Researcher: The target is DNA gyrase inhibitor from Bacillota.

Target sequence: MNLKVEPLPPCRIAYVRRTGPYGSANAVAMEKVKEWARGQGLLDSSAVLFGIPQDNPQTTPPEQCRYDACIVIPEDYAIGDSASEAYIHEDYFAGGKYAVSIVRHTAEDIRQAWAEIFISLHNSGLQLDNKPIIERYKGELLEDDWCEICVPVL

Starting minibinder: SLTREEKKRIFQERIDLLKETAERVRKEAEEKNSPYLYFEVEIIEIIIEKLEKLYKRGEYDLIFIDKVAEGLAQMAAKIAILEAENN

Computed backbone of the complex, before any changes:
Amino acid sequence: MNLKVEPLPPCRIAYVRRTGPYGSANAVAMEKVKEWARGQGLLDSSAVLFGIPQDNPQTTPPEQCRYDACIVIPEDYAIGDSASEAYIHEDYFAGGKYAVSIVRHTAEDIRQAWAEIFISLHNSGLQLDNKPIIERYKGELLEDDWCEICVPVL
Amino acid sequence: SLTREEKKRIFQERIDLLKETAERVRKEAEEKNSPYLYFEVEIIEIIIEKLEKLYKRGEYDLIFIDKVAEGLAQMAAKIAILEAENN
């Protein structure tokens, strides 16, 4: 496991929000934002997507947990009527400093990554920031096999 | 601002919630005979052990333990997707 601290830039995002228990249904939000983005010509090899669980599931009732499936859009992108019909929302991702680890989407690699990432962060002396952990997906090919786990740090 | 005793109490409460989560997921793993859910339980239990070590050392970082819980929820969602794709 290789963990690198990097700044994530502030950027404009379009997103679909799913409210409800975190689980396999989060993929529905991601498929919806990807479907919209594909129709807009935004889902190419340079695309960047985020999966952002906004709430702490230990302290937020499951039916109130929010998951934002996001795609980075150009600063001057004109969001049209298709976004409203697809329940696409717009916001700014504030960016900041993150500890980033790349993980292959296999059961074994997911298990190893999540078991070790917080131990590694604790041992490094990094202070965690009180912002969501982000899944970052770069390029269409990386979405299928790899993601970046981005843990906010001070 | 929270006192050290308040942080200690909340940190223990967060560990207890993770233990409850592990018990629920284990029951589901048994009911479904799901190796993916057994993997999830194993990871949660490894993390609980490490958090209990921090507690014993007097390290009650609430932001850290809350981020751990959030990360475990993201892992669980990914495992559920993998399970659905393979069934």

Modeller: All the structures and binding outcomes here are computed predictions, not measurements.

Researcher: What does L18K+L82R do as a first step?

Modeller: It ranks far lower than the start, which remains the parent sequence. In binder helix 1, Lys18 hydrogen-bonds to target Gln58, which Leu18 only grazes. In helix 3, Arg82 trades leucine's packing against target Thr106 and Ala107 for a salt bridge to Asp145 and contact with His105, including a backbone hydrogen bond. The new polar bonds may not repay the cost of shedding water, but neither mutation is tested alone.

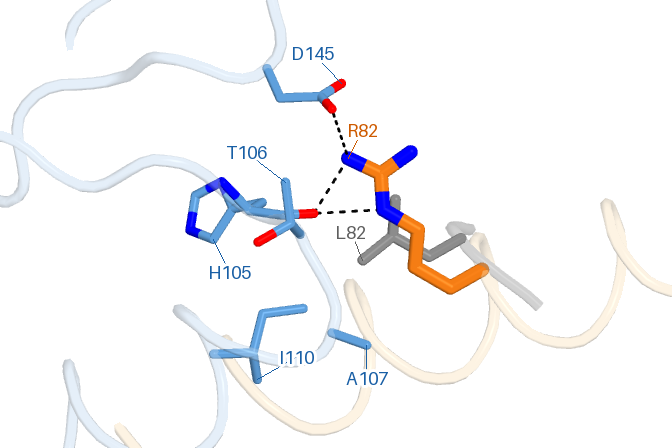
L82R, with the old side chain gray, the new one orange, and target residues including His105, Ala107 and Asp145 blue. Only one of the repeated predictions is pictured each time, with dashes for its possible hydrogen bonds; the discussion ignores those that don't recur across predictions.

Researcher: How does Y36M+V68M compare?

Modeller: It ranks about level with the parent sequence and is not kept. Binder position 36, in helix 2, shifts from target Ala107 to Arg111, while position 68 in helix 3 meets target Phe118 with either side chain. Elsewhere, helix 2 gains packing on target Phe118 and loses some on Ile119 and His122, so the changes may cancel.

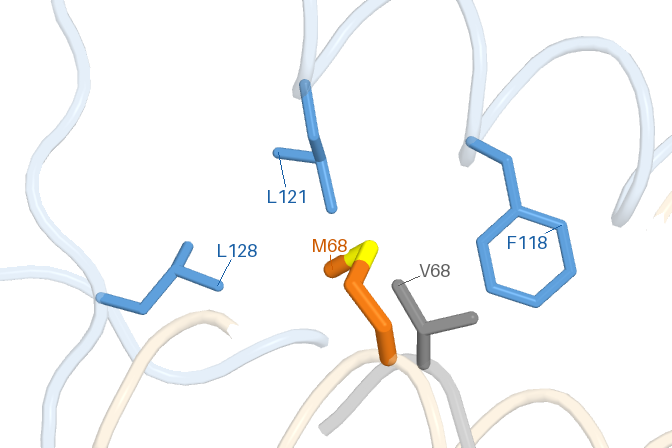
V68M beside target Phe118, Leu121 and Leu128.

Researcher: And K78Y, in helix 3?

Modeller: That is predicted to bind worse. Binder Lys78 rests against target His105, hydrogen-bonds to Tyr137 and forms a salt bridge with Glu135. Tyrosine keeps these partners and adds target Ile110, but the salt bridge becomes a hydrogen bond. Either the lost charge or the rigid, bulky ring could be responsible.

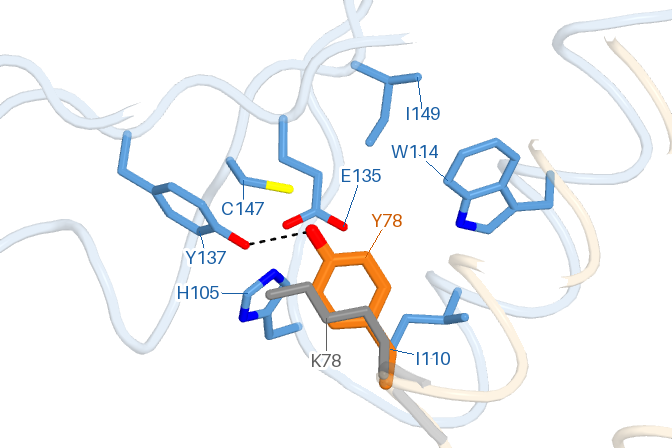
K78Y among target His105, Ile110, Glu135 and Tyr137.

Researcher: What about K67Q, in the same helix?

Modeller: It is expected to reduce affinity sharply. Binder Lys67 lies along target Leu128, Asn130 and Ile133 and hydrogen-bonds to the backbone of Lys131. Shorter, neutral glutamine may be unable to hold that loop, but the variant has no reliable bound structure from which to read its contacts.

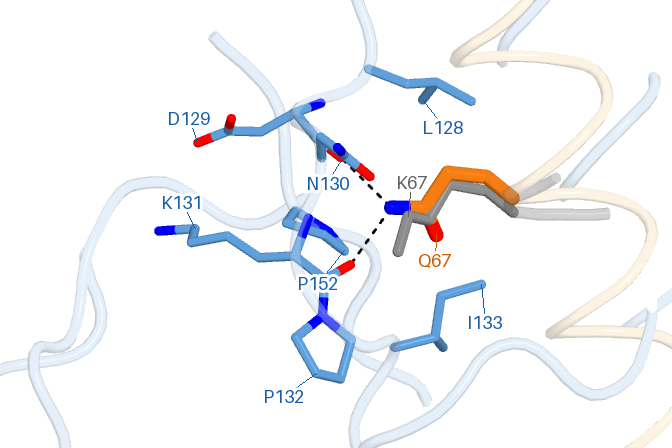
K67Q with target Leu128, Asn130, Lys131 and Ile133.

Researcher: Where does L17N+D61T land?

Modeller: Far below the parent sequence. In binder helix 1, Asn17 hydrogen-bonds to target Gln58 in place of leucine's packing. In the loop before helix 3, Asp61 brushes target Gln127, whereas Thr61 has no consistent partner. Binder Ile63 also loses target Asn130, among other shifts. This step cannot tell us which mutation does the damage.

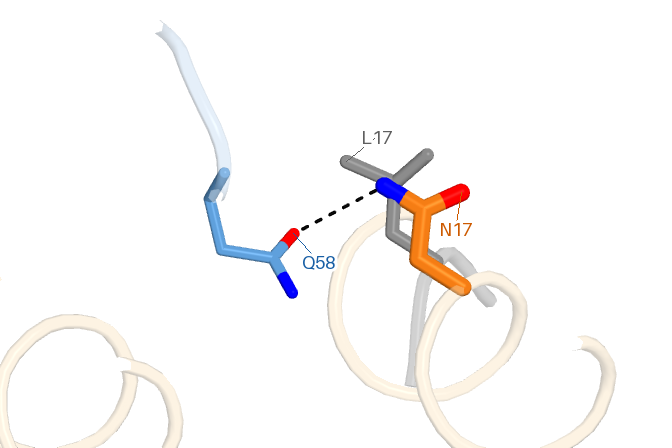
L17N next to target Gln58.

Researcher: What happens with K78N?

Modeller: Predicted binding is about unchanged, and lysine stays. Binder Asn78 touches target Ile110 and hydrogen-bonds to Glu135, giving up the salt bridge and the contacts with His105 and Tyr137. The charge therefore looks dispensable, which suggests that tyrosine's difficulty is its size or shape.

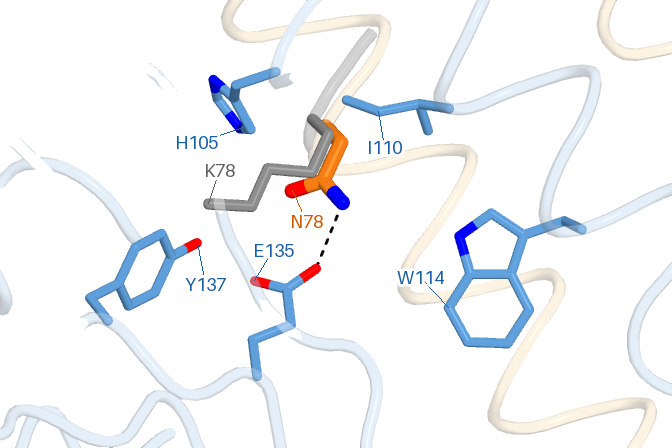
K78N near target Ile110, Glu135 and Tyr137.

Researcher: And I63V, early in helix 3?

Modeller: It ranks about the same and is not adopted. Valine is a carbon shorter, yet it reaches target Leu128 and Asn130 just as isoleucine does. Either branched hydrophobic side chain seems sufficient against this loop.

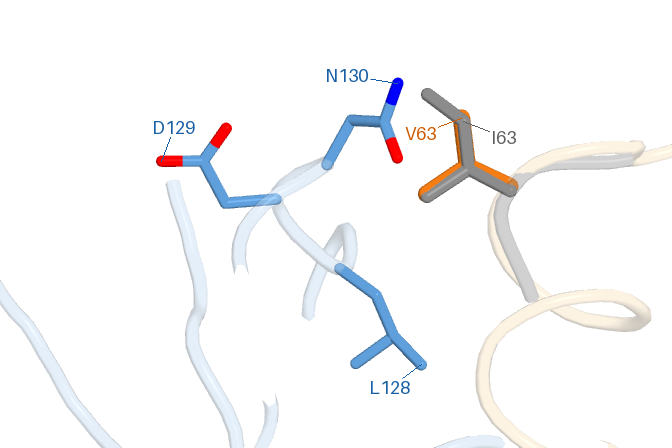
I63V alongside target Leu128, Asp129 and Asn130.

Researcher: What does D61T do alone?

Modeller: It ranks far lower. Losing binder Asp61's faint contact with target Gln127 hardly explains that. Aspartate may instead support the binder's own loop or the start of helix 3, where negative charge is generally favorable. D61T could thus account for the earlier drop with L17N+D61T, leaving the effect of L17N unknown.

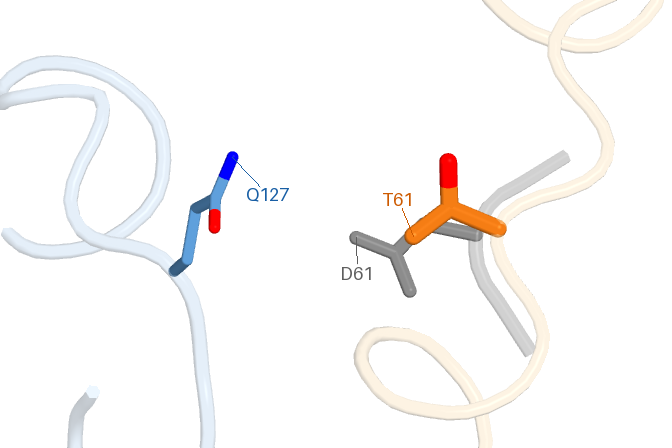
D61T with target Gln127.

Researcher: How does M75L fare?

Modeller: It is expected to reduce affinity. Both side chains reach from helix 3 to target Trp114, but the surroundings shift: among several gains and losses, binder Glu70 leaves target Asn56 and binder Ile81 leaves target Ser24. Flexible, unbranched methionine may fit the indole ring better, though the contacts give no clear answer.

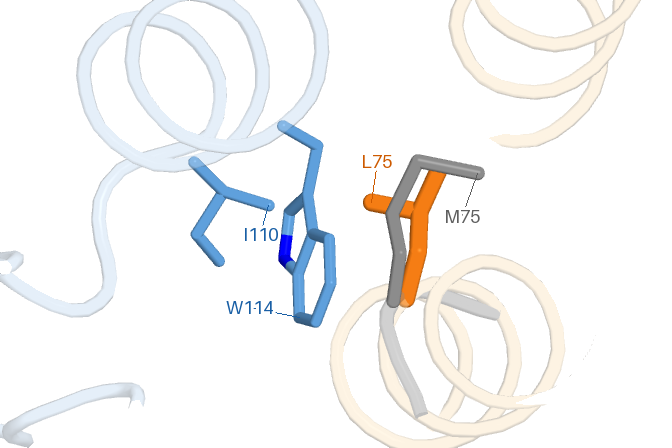
M75L beside target Ile110 and Trp114.

Researcher: What comes of K50Y+F64I?

Modeller: The pair is predicted to bind much worse. In helix 2, binder position 50 moves from target Ile119 to His122. In helix 3, binder Phe64 spans target Phe118, His122 and Leu128, while Ile64 retains only Leu128. Reduced coverage of that largely hydrophobic patch is a plausible cause, though the tyrosine may contribute.

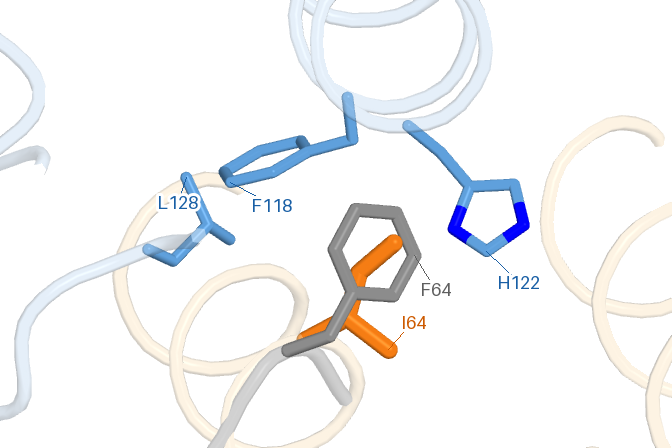
F64I with target Phe118, His122 and Leu128.

Researcher: And K50F?

Modeller: It ranks higher and becomes the parent sequence. Binder Phe50 keeps lysine's contact with target Ile119 and adds His122, a turn along the same target helix. An uncharged ring probably suits this aliphatic and aromatic surface better. Tyrosine reaches only target His122 in the previous step, but F64I prevents a clean comparison of the rings.

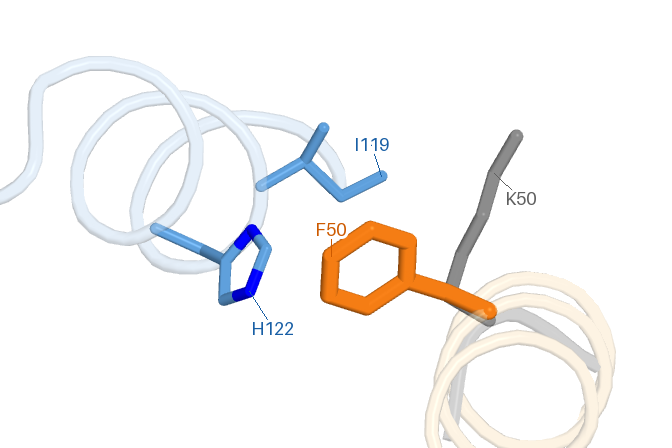
K50F beside target Ile119 and His122.

Researcher: On that background, what does K67Y do?

Modeller: Predicted affinity falls steeply. Binder Tyr67 keeps target Leu128 and Ile133 and adds Phe118, Val151 and Pro152, yet loses the hydrogen bond to the Lys131 backbone. Together with K67Q, this suggests the site favors lysine's slender chain ending in a charged donor, and extra packing is no substitute.

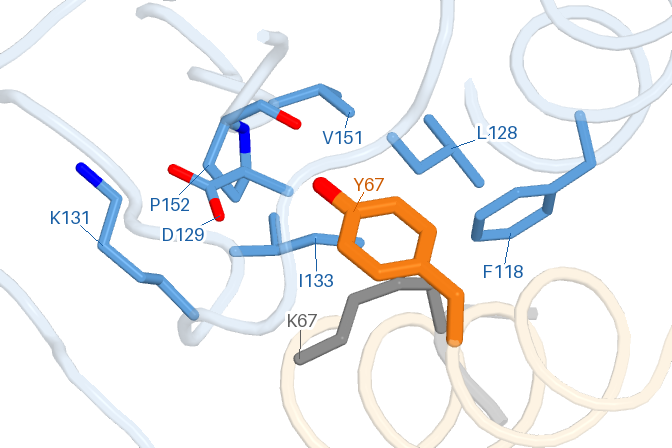
K67Y among target Phe118, Lys131, Ile133, Val151 and Pro152.

Researcher: What about D61L?

Modeller: It ranks lower, so aspartate stays. The binder loop exchanges a glancing contact with target Gln127 for an equally faint one with His122, which explains little. With both threonine and leucine disfavored, a structural role for binder Asp61 is a reasonable inference.

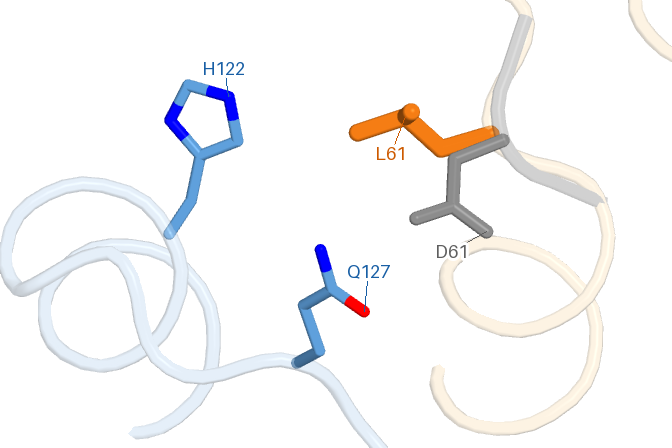
D61L near target His122 and Gln127.

Researcher: How does E70V+Q74L compare?

Modeller: It is expected to enhance affinity, and both helix 3 mutations join K50F in the parent sequence. Binder Glu70 touches target Asn56, whereas Val70 also reaches Pro53 and Ile133. Binder Leu74 keeps glutamine's packing against target Pro53 and Trp114, drops Ile133, and rests against Glu135 instead of hydrogen-bonding to it. Nonpolar side chains are probably cheaper to bury on this mostly hydrophobic surface, although the credit belongs to the pair.

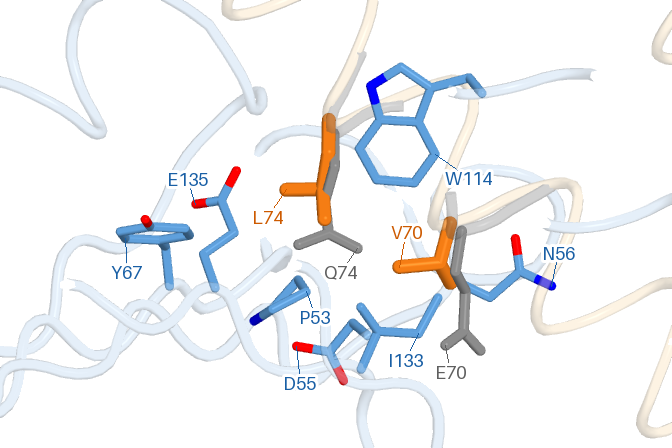
E70V+Q74L with target Pro53, Asn56, Trp114, Ile133 and Glu135.

Researcher: And A77G, further along that helix?

Modeller: The ranking hardly moves, and alanine is retained. Binder Ala77 sits against target Gly23, while glycine only skims Gly23 and Ser24. The methyl group's contact appears to contribute little, even though glycine also tends to loosen helices.

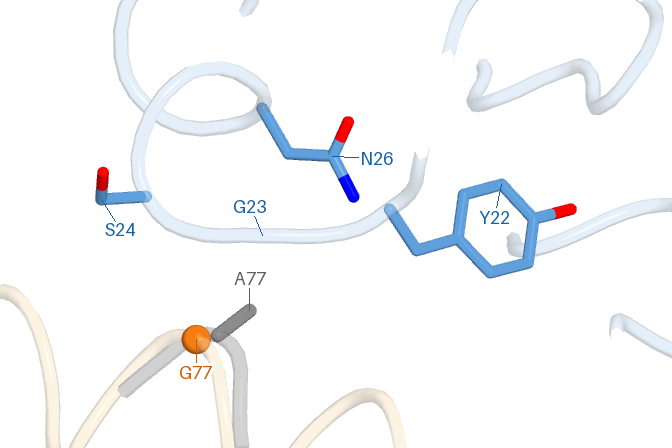
A77G near target Gly23 and Ser24.

Researcher: What is the outcome of F64L?

Modeller: It is predicted to bind about equally well, so the parent sequence stands. Binder Leu64 loses target His122 but keeps Phe118 and Leu128. The earlier isoleucine also loses target Phe118, hinting that this contact matters more, though those variants differ at other positions too.

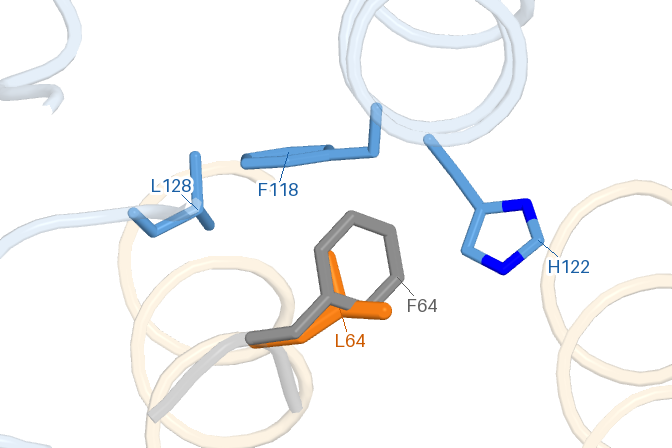
F64L beside target Phe118, His122 and Leu128.

Researcher: What about E42Q+D66Q?

Modeller: They rank about level, and neither is carried forward. In helix 2, binder Gln42 gives up glutamate's salt bridge to target Arg111 and scarcely reaches it. In helix 3, Gln66 still touches target Asn56 but lacks aspartate's hydrogen bond. Competition from water may leave these polar bonds with little net value.

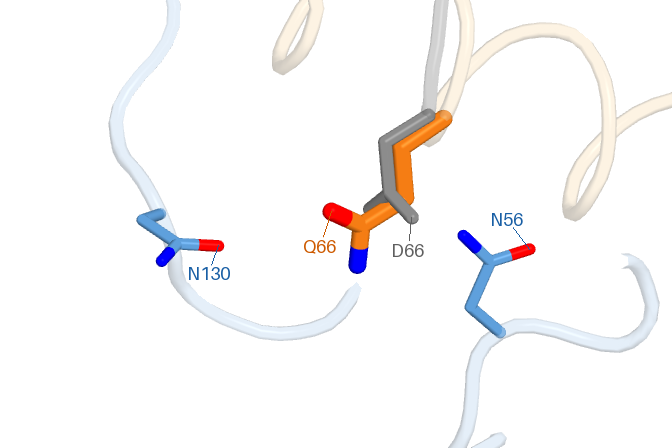
D66Q with target Asn56 and Asn130.

Researcher: How does I47N fare, in helix 2?

Modeller: It is predicted to bind better and is kept. Binder Ile47 rests on target Ala115, whereas Asn47 hydrogen-bonds to the backbone of target Trp114. Nearby, binder Ile43 gains target Trp114 and binder Ile46 picks up Ala115, while helix 3 loses some packing on target Ile110 and His105. The amide may supply a directional anchor while its neighbors take over the hydrophobic contact.

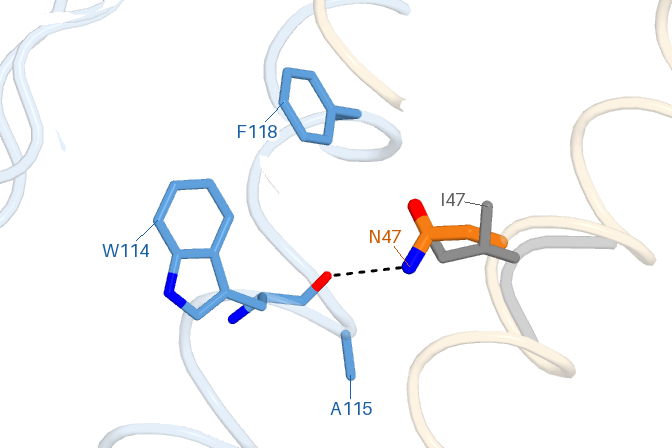
I47N beside target Trp114, Ala115 and Phe118.

Researcher: Which design ranks highest overall?

Modeller: The one carrying I47N+K50F+E70V+Q74L, which ranks far above the start.

Its sequence: SLTREEKKRIFQERIDLLKETAERVRKEAEEKNSPYLYFEVEIIEINIEFLEKLYKRGEYDLIFIDKVAVGLALMAAKIAILEAENN

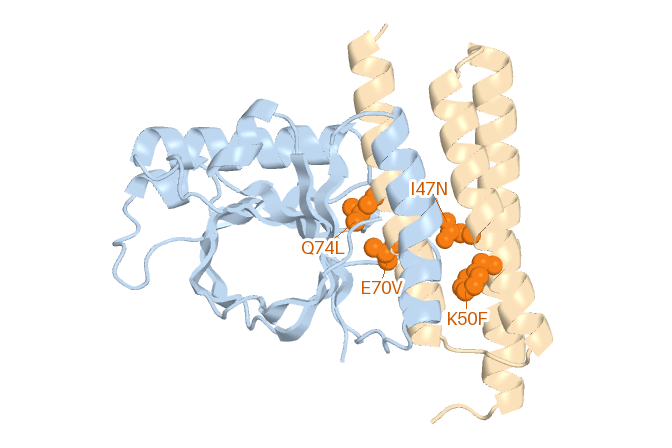
The final complex, with the target pale blue, the binder pale orange and the side chains that differ from the start as orange spheres.

Researcher: What does this target want from a binder?

Modeller: The predictions favor hydrophobic coverage of two patches. Target Phe118, Ile119, His122 and Leu128 take phenylalanine at binder position 50 and phenylalanine or leucine at 64. Target Pro53, Trp114 and Ile133 take binder Val70 and Leu74 as a pair, with methionine preferred to leucine at 75.

They also favor hydrogen bonds to the target's backbone, from binder Lys67 to target Lys131 and from binder Asn47 to target Trp114. Binder Asp61 is worth keeping despite its slight contact. There is more freedom elsewhere in the binder, which tolerates Val63, Gly77, Asn78, or glutamines at 42 and 66 together.

The changes to avoid, on these predictions, are glutamine or tyrosine at 67, threonine or leucine at 61, tyrosine at 78, and the combinations L18K+L82R and K50Y+F64I. As binder Tyr67 shows, a side chain can touch more of the target and still rank far lower.